The target, an F5/8 type C domain-containing protein from Planctomycetota: MAWRERLLIGRPVDYNAAGMKGLWAWFLGCAIPLAGCGPVPLYAPSAGGYLGPSITPRRRWVLSGTLAGPALAVDGDLVTAARAARDQLDAHLIIDLKEPCVFQSVIIDHGAAAGGHCRLVALDTSVDGTRWRRRYAAAGTRRVTVLCLPEVVLARYVRLRCVVPGPGRWTIAEVYLQ

The starting antibody Fv: VH: QVQLKQSDAELVKPGASVKISCKASGYTFTDYLLHWVKQKPEQGLDWIGYIYPEMGNTKYNEKFKDKVTLTADKSSSTASMHLNSLTSEDSAVYFCKRDSRKEHYWGQGTTLTVSS VL: DILMTQSHKFMSTSVGDRVSITCKASQDLYDDLAWYQQKPGRSPKVLIYSASKRHTGVPDRFTGSGSGTDFTLTISNVQSEDLTDYFCQQIKTDRLTFGVGTKLELK

Modelled complex:
């Protein structure tokens, strides 16, 4: 079945980050029945929860796409960010993980700026960088958007697309996979 | 309210270079991409590229990559397109535009004539 | 890149007629298409966005339709000021591509 980029596919998950409550709220929608997407610390390898290759270190990732400053989304500094122009057509970020990895969630920290999220964000994946499969789409939230996938995916390339613009410029201060 | 005001028509000799400017007003210049488009009467519209003024990053159509350089000056809210090594094939009307799904703002156009 | 094709470069019509201009995309756009009117010596003016939504101030006689790869601009009750150029633009990607245009001429 072909994906439609402007259609919402799957279940939206809303999260807000704030202190200790923010971490729990971050996992709240993911803690509901779907294994593999919850408050599990990243210290454990995927051997107990996920089959397949571990996620590569972020320092190895190569970022591209249409956002300005794509590498700023993985530099470890919440003051810097990859950013879209307002109402930018085809606003997306591509992450080359360098090797196929298994994961079940994507975590986007928009930083301190208000309105850095988009109203609808979509996740596409690829193993070869040319053929893409839509995996999920959900409403974005301030300050942190979490995409909790219904199942584990294997991919080398991850593409995040802002399908419906938010109140400001789409801003990705940091991005993580789990 | 949004206005894109382009520089005046240019008449230049082959081999020369030219700079066409686009001054933006009525919106926050650094918030939006600014595109450039070439129009020849019987060849339609060709997208040249864009600049994102906040960071100065650009994207070019491969046809124009070696012909065109896009810049932006935040302090004057002015984008510029520099064309080098002009030939008669560069004679056209050039537009700047701010584009989105709904709003499509165009400059008035700058006619470039390269005398043969 | 997404190729935009307008099959008719010229179309003859009369004041009061109904005319339809077509645009075909090489890829599925869903509804990410805009229509422009351009008068000689002027910059383009947007008529239709999102395939079928009339831009502010555009007369009701201009109607956009279609989705996917096949799109139509219909002008009902053609007026003399409508005898000019019309072209489409895909608005799906940040690499802008345009139809070559269709010129409406009198009779």
């Amino acid at each position: 079945m072909a994906w439609r980029e402007r259609l919402l596919i799957g279940r939206p998950v809303d999260y807000n980050a704030a202190g200790m409550k923010g971490l729990w709220a971050w996992f709240l929608g993911c803690a509901i029945p779907l294994a593999g997407c919850g408050p599990v610390p990243l210290y454990a390898p995927s051997a107990g929860g996920y089959l397949g290759p571990s996620i590569t270190p972020r320092r190895r990732w190569v970022l591209s796409g249409t956002l300005a400053g794509p590498a700023l989304a993985v530099d470890g500094d919440l003051v810097t960010a990859a950013r879209a122009a307002r109402d930018q057509l085809d606003a997306h970020l591509i992450i080359d993980l360098k090797e196929p990895c298994v994961f079940q969630s994507v975590i986007i920290d928009h930083g301190a700026a208000a309105g850095g999220h988009c109203r609808l964000v979509a996740l596409d994946t690829s193993v070869d960088g040319t053929r893409w499969r839509r995996r999920y789409a959900a409403a974005g939230t301030r300050r942190v958007t979490v995409l909790c996938l219904p199942e584990v995916v294997l991919a080398r390339y991850v593409r995040l697309r802002c399908v419906v613009p938010g109140p400001g410029r789409w801003t990705i201060a940091e991005v993580y996979l789990q | 309210q949004v206005q894109l005001k382009q520089s005046d028509a240019e008449l230049v000799k082959p081999g020369a270079s030219v700079k066409i400017s686009c001054k933006a007003s009525g919106y926050t210049f650094t918030d939006y991409l600014l595109h450039w488009v070439k129009q020849k009467p019987e060849q339609g519209l060709d997208w040249i590229g864009y600049i994102y003024p906040e960071m100065g990053n650009t994207k070019y159509n491969e046809k124009f990559k070696d012909k065109v350089t896009l810049t932006a000056d935040k302090s004057s809210s002015t984008a510029s397109m520099h064309l080098n090594s002009l030939t008669s094939e560069d004679s056209a009307v050039y537009f700047c535009k701010r584009d989105s799904r709904k709003e499509h703002y165009w400059g008035q156009g700058t006619t470039l004539t390269v005398s043969s | 890149d997404i190729l935009m094709t307008q099959s008719h470069k010229f179309m003859s019509t009369s004041v009061g007629d109904r005319v339809s201009i077509t645009c075909k995309a090489s890829q599925d756009l869903y509804d990410d298409l805009a229509w422009y009117q351009q008068k000689p010596g002027r910059s383009p003016k947007v008529l239709i966005y999102s395939a079928s939504k009339r831009h502010t101030g555009v007369p009701d006689r201009f109607t956009g339709s279609g989705s996917g790869t096949d799109f139509t601009l219909t002008i009902s009750n053609v007026q003399s000021e409508d005898l000019t150029d019309y072209f489409c633009q895909q608005i799906k990607t940040d690499r802008l591509t345009f139809g070559v245009g269709t010129k409406l001429e009198l009779k």

The site consists of target loops, chiefly Arg83 to Asp90, along with Ala68 and Arg169. Binder residues are labelled heavy or light and numbered sequentially along each chain; unlabelled residues are the target's. All structures and outcomes here are computed predictions, untested by experiment.

## Variant 1

Q: Could heavy Tyr52Ile/Glu54Tyr/Asn57Trp with light Ile91Ser boost binding?

A: No, predicted binding falls sharply. Originally, heavy Tyr52 lies against Ala68, Ala84 and Ala85, heavy Glu54 pairs with Arg83 and Arg169, heavy Asn57 meets Ala68, and light Ile91 meets Leu89. The variant cannot be placed reliably, leaving the culprit unknown.

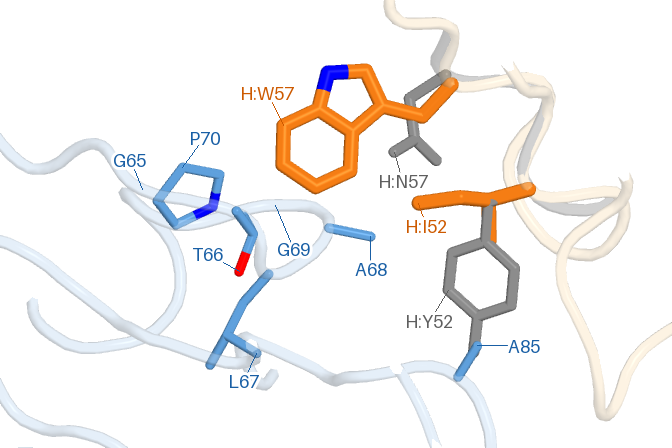
Heavy Tyr52Ile/Asn57Trp overlaid on the earlier pose near Ala68 and Ala85, with old side chains gray, new ones orange and target residues blue. Throughout, dashed lines are the polar contacts of just the one model drawn; the text goes by what most predictions agree on, which may be fewer bonds.

## Variant 2

Q: Would heavy Leu33Arg/Tyr50His/Glu54Gly/Asn57Pro outcompete the running best?

A: Plausibly not; they are predicted to be evenly matched, so the start stays. The binder shifts, and heavy Arg33 gives up leucine's contact with Ala85 but hydrogen-bonds to the Leu89 backbone. The other new residues make no lasting contact, and salt bridges to Arg83 and Arg169 vanish. New contacts around Leu89 may offset those losses.

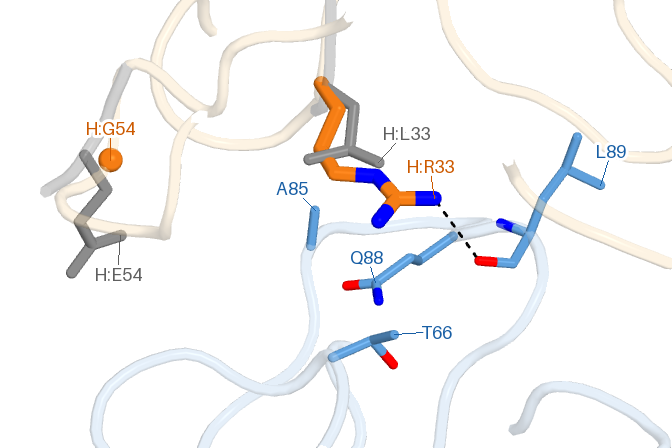
Heavy Leu33Arg/Glu54Gly near Ala85, Gln88 and Leu89, with the old binder overlaid on the new pose.

## Variant 3

Q: What does light Ile91Phe do to binding?

A: It greatly weakens predicted binding. Isoleucine rests against Leu89, whereas phenylalanine yields no dependable pose. Both are hydrophobic, so the larger, rigid ring may simply fit poorly.

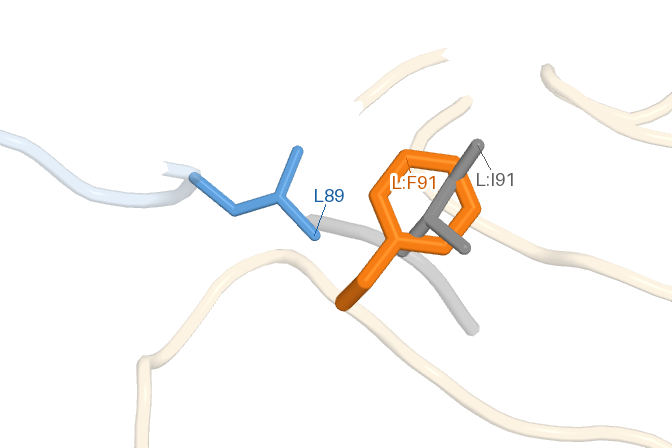
Light Ile91Phe beside Leu89.

## Variant 4

Q: Do heavy Thr30Ser and light Tyr30Lys make a stronger or weaker binder?

A: Stronger, by prediction, and this becomes the running best. Heavy Ser30 only grazes Arg169, as threonine did, while neighboring heavy Asp31 now nestles against that arginine. Light Lys30 loses tyrosine's contact with Arg4. These small changes do not clearly explain the gain.

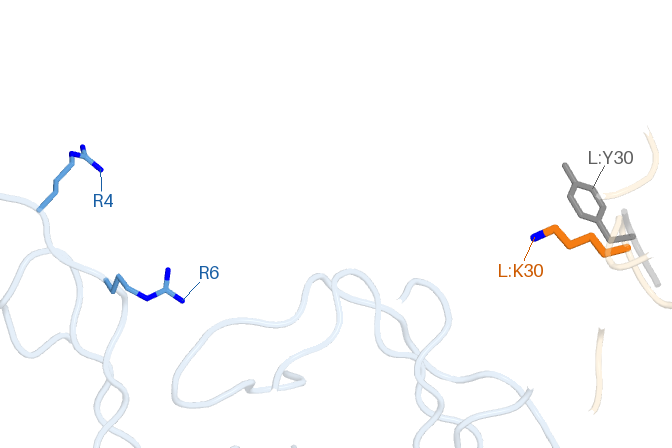
Light Tyr30Lys near Arg4 and Arg6.

## Variant 5

Q: Please excuse the basic question, but what does heavy Asp31Asn/Leu33Val/Ser100Phe with light Leu96Ile do to affinity?

A: It reduces predicted affinity steeply, and no trustworthy pose emerges. Heavy Asn31 lacks the charge that paired with Arg169, and heavy Val33 is shorter than the leucine reaching Ala85 and Gln88. Either could matter, as could the changes at heavy Ser100 and light Leu96, which only brushed the target.

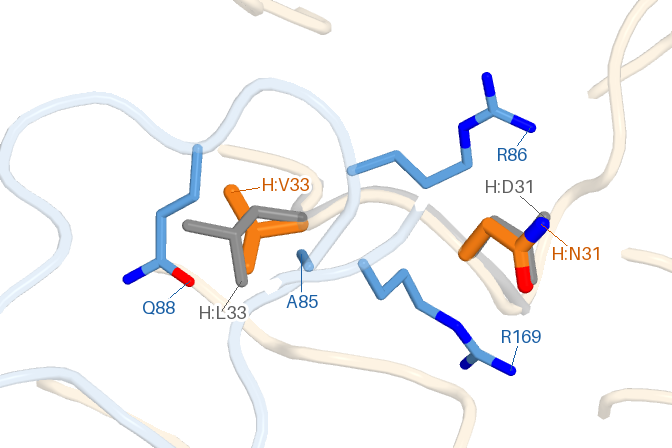
Heavy Asp31Asn/Leu33Val overlaid on the earlier pose near Ala85, Arg86, Gln88 and Arg169.

## Variant 6

Q: Could heavy Leu33Tyr with light Ile91Gly/Lys92Leu/Asp94Ser improve binding?

A: No, predicted binding is far weaker, with the pose unresolved. Replacing light Asp94 removes a negative charge near Asp90, which might seem helpful. However, the variant also changes light Lys92 beside that residue and both hydrophobic side chains resting on Ala85, Gln88 and Leu89.

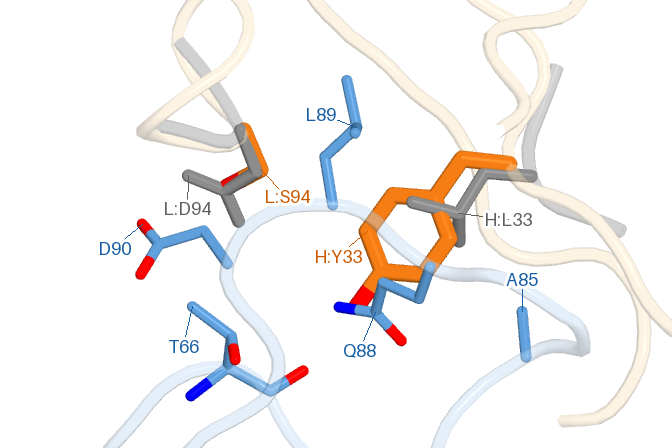
Heavy Leu33Tyr and light Asp94Ser overlaid on the earlier pose near Ala85, Gln88 and Asp90.

## Variant 7

Q: Would light Ile91Gly alone outcompete the running best?

A: No, it is predicted to lose by a wide margin. Glycine has no side chain and scarcely reaches Leu89. In this design, isoleucine's hydrophobic contact appears to help hold the target loop.

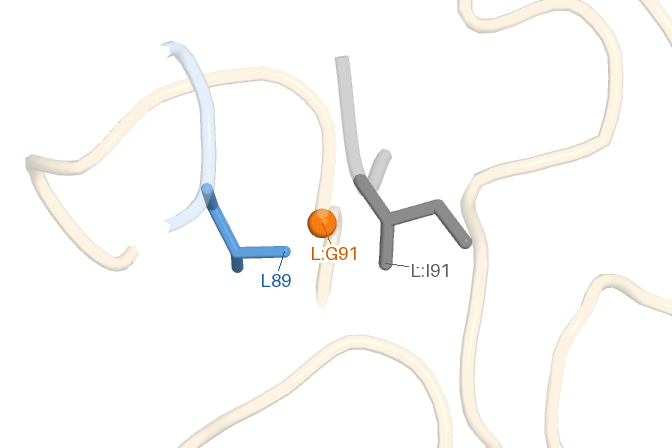
Light Ile91Gly beside Leu89.

## Variant 8

Q: What does light Asp94Thr/Leu96Pro do to binding?

A: It weakens modelled binding severely, leaving no convincing pose. Threonine removes the like-charge pairing with Asp90, while proline replaces a leucine that skimmed Leu89. Proline restricts the backbone and might distort this binder loop, but the two effects cannot be separated.

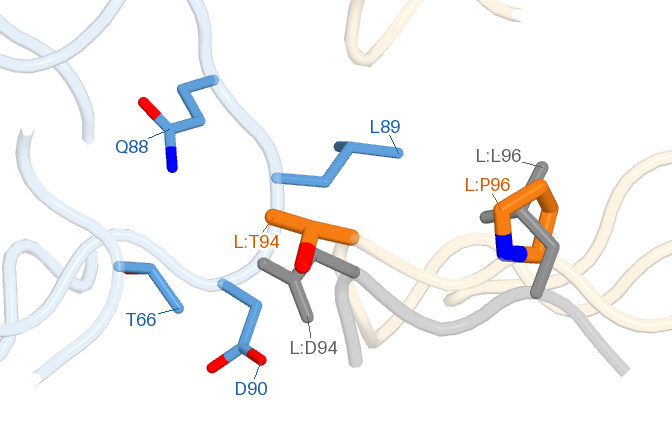
Light Asp94Thr/Leu96Pro near Gln88, Leu89 and Asp90.

## Variant 9

Q: With heavy Ser30Trp and light Asp94Asn, would you call the binder stronger or weaker?

A: Much weaker, as predicted, and its placement is uncertain. Tryptophan adds bulk at the edge of Arg169, while asparagine keeps aspartate's shape without its charge. Again, removing that charge near Asp90 brings no visible benefit, though the tryptophan could mask one.

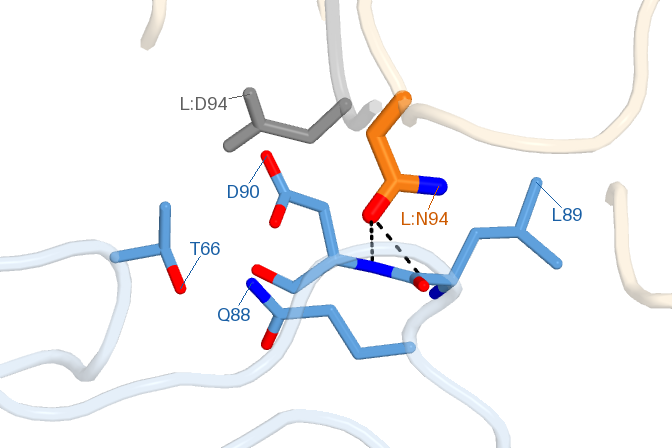
Light Asp94Asn near Gln88, Leu89 and Asp90.

## Variant 10

Q: What does heavy Asp99Asn do to affinity?

A: It raises predicted affinity greatly, giving a new running best. Both residues only skim Asp87 and Leu89, but the surroundings change. Heavy Ser100 settles against Asp87, heavy Arg101 against Leu89, and heavy Glu54 gains a salt bridge to Arg83. Light Asp94 no longer has its charge close to Asp90. Removing a negative charge near Asp87 plausibly lets CDR-H3, the third heavy-chain binding loop, sit closer.

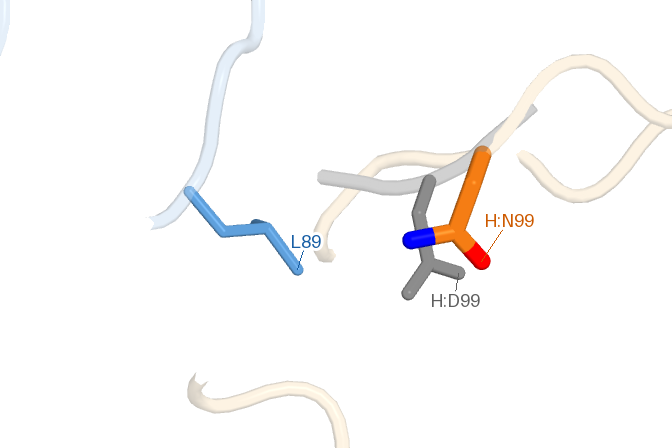
Heavy Asp99Asn near Leu89.

## Variant 11

Q: Could heavy Ser30Val/Leu33Asn/Arg98Asn with light Asp94Gly boost binding?

A: No, predicted binding drops sharply. Light Asp94 now hydrogen-bonds to the backbone of Leu89 and Asp90 in the running best, and glycine loses those bonds. Heavy Asn33 hardly reaches Ala85 and Gln88, heavy Asn98 loses arginine's faint touch on Asp87, and the new CDR-H3 packing disappears. The grip on this target loop seems to loosen at several points.

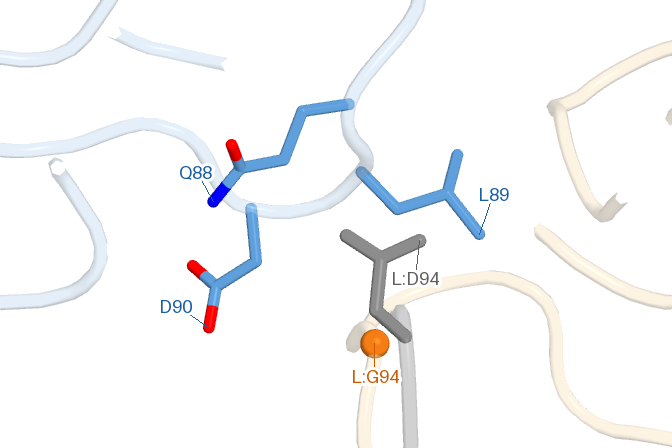
Light Asp94Gly beside Gln88, Leu89 and Asp90.

## Variant 12

Q: Would heavy Asp31Glu/Tyr32Phe/Tyr52Asn/Asn57Tyr outcompete the running best?

A: No, it is predicted to lose. Heavy Glu31 keeps Arg86 but loses Arg169, and heavy Phe32 loses Asp87. Heavy Asn52 retains only Ala68, giving up tyrosine's packing on Ala84 and Ala85 and its hydrogen bonds. A new bond from heavy Tyr57 to the Gly65 backbone apparently cannot compensate.

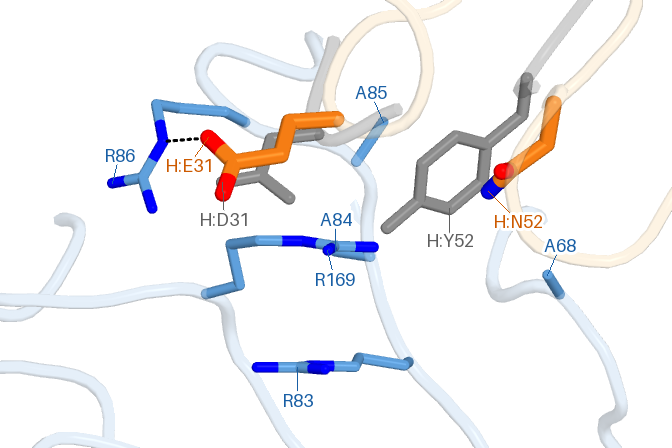
Heavy Asp31Glu/Tyr52Asn near Ala68, Ala84, Ala85, Arg86 and Arg169.

## Variant 13

Q: What does heavy Leu33Val/Tyr50Phe/Tyr52Asp/Arg98Ser do to binding?

A: It weakens predicted binding greatly. Heavy Asp52 forms a salt bridge with Arg169, but heavy Asp31 and heavy Glu54 lose theirs, suggesting that the acids compete for one partner. The ring covering the target's alanines is gone, heavy Val33 just brushes Ala85, and heavy Phe50 and heavy Ser98 make no lasting contact.

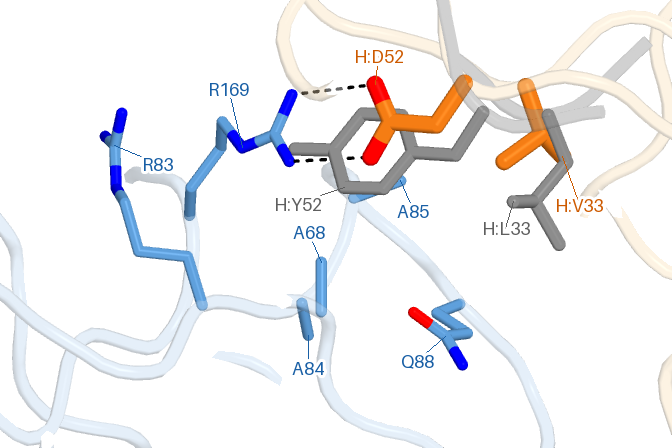
Heavy Leu33Val/Tyr52Asp near Ala68, Ala85, Gln88 and Arg169.

## Variant 14

Q: Does heavy Met55Glu/Glu103Gly/His104Ile with light Ile91Gly give a stronger or weaker binder?

A: Stronger, by prediction, and it becomes the running best. Heavy Glu55 keeps methionine's contact with Ala68 and adds a salt bridge to Arg169, while heavy Asp31 loses its own. The binder shifts: heavy Tyr52 trades its hydrogen bond with Ala84 for bonds to the Thr66 backbone and Gln88, and heavy Arg101 bonds backbone to backbone with Asp87. Heavy positions 103 and 104 stay off the target.

Light Ile91Gly was costly earlier, but by this stage isoleucine only grazes Leu89, so there may be less to lose. No single substitution can be credited.

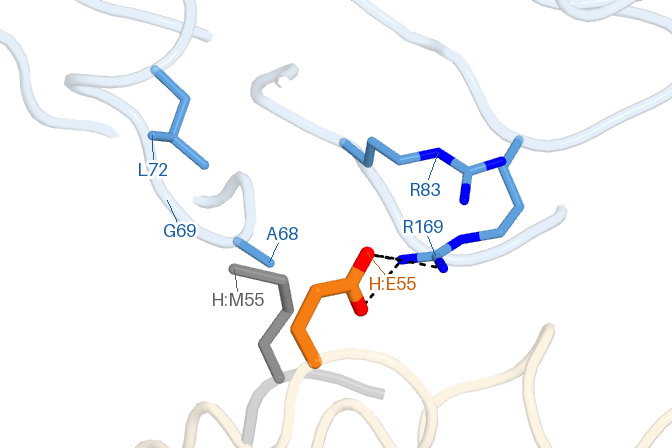
Heavy Met55Glu near Ala68, Arg83 and Arg169.

## Variant 15

Q: And what does heavy Tyr32Asp do to affinity?

A: It reduces predicted affinity drastically, leaving no reliable pose. Tyrosine rests against Arg86. Aspartate might seem a natural partner for arginine, but it removes the broad ring surface and puts a negative charge near Asp87, either of which could explain the loss.

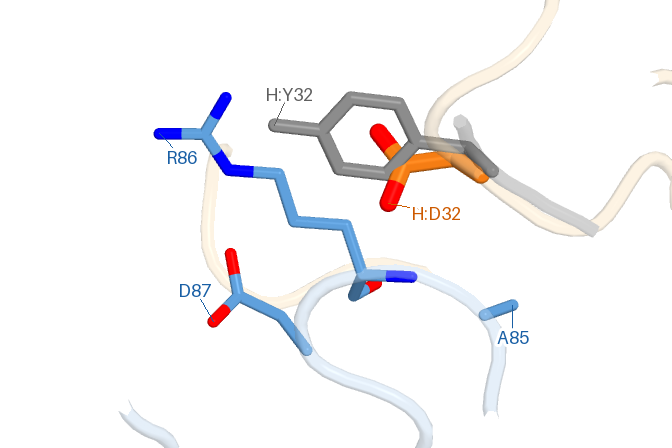
Heavy Tyr32Asp overlaid on the earlier pose near Ala85, Arg86 and Asp87.

## What the target wants

Variant 14 is the overall best, with a confidently modelled interface and far stronger predicted binding than the start. It carries heavy Thr30Ser/Met55Glu/Asp99Asn/Glu103Gly/His104Ile and light Tyr30Lys/Ile91Gly.

Its sequence: VH: QVQLKQSDAELVKPGASVKISCKASGYTFSDYLLHWVKQKPEQGLDWIGYIYPEEGNTKYNEKFKDKVTLTADKSSSTASMHLNSLTSEDSAVYFCKRNSRKGIYWGQGTTLTVSS VL: DILMTQSHKFMSTSVGDRVSITCKASQDLKDDLAWYQQKPGRSPKVLIYSASKRHTGVPDRFTGSGSGTDFTLTISNVQSEDLTDYFCQQGKTDRLTFGVGTKLELK

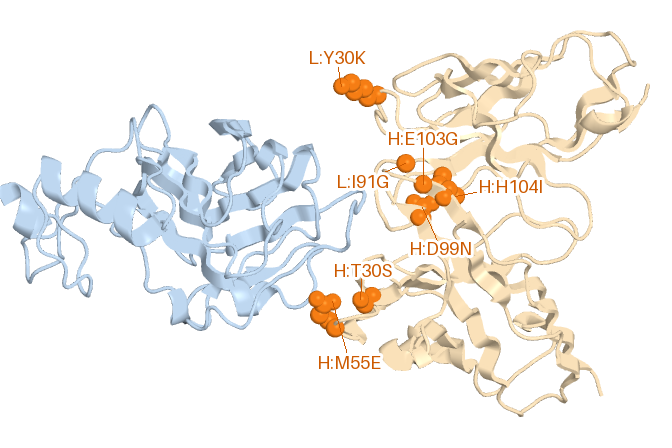
The final complex, with the target pale blue, the binder pale orange and side chains that differ from the start as orange spheres.

The predictions favor acids facing the target's arginines: heavy Asp31 at Arg86 and heavy Glu55 at Arg169. They favor rings at heavy Tyr32, against Arg86, and heavy Tyr52, over the alanines, with heavy Leu33 covering Ala85 and Gln88. Near Asp87, they favor neutral heavy Asn99, alongside heavy Lys102, which forms a salt bridge with it, and heavy Arg101, which also reaches Leu89, Val163 and Pro165. Light Asp94 hydrogen-bonds to Gln88 and the backbone of Leu89 and Asp90.

They disfavor acids at heavy 32 and 99 and, at least in the starting design, phenylalanine at light 91, where glycine's effect depends on context. Replacing heavy Tyr52 or light Asp94, or shortening heavy Leu33, also looks risky, although these changes were only tried in combinations.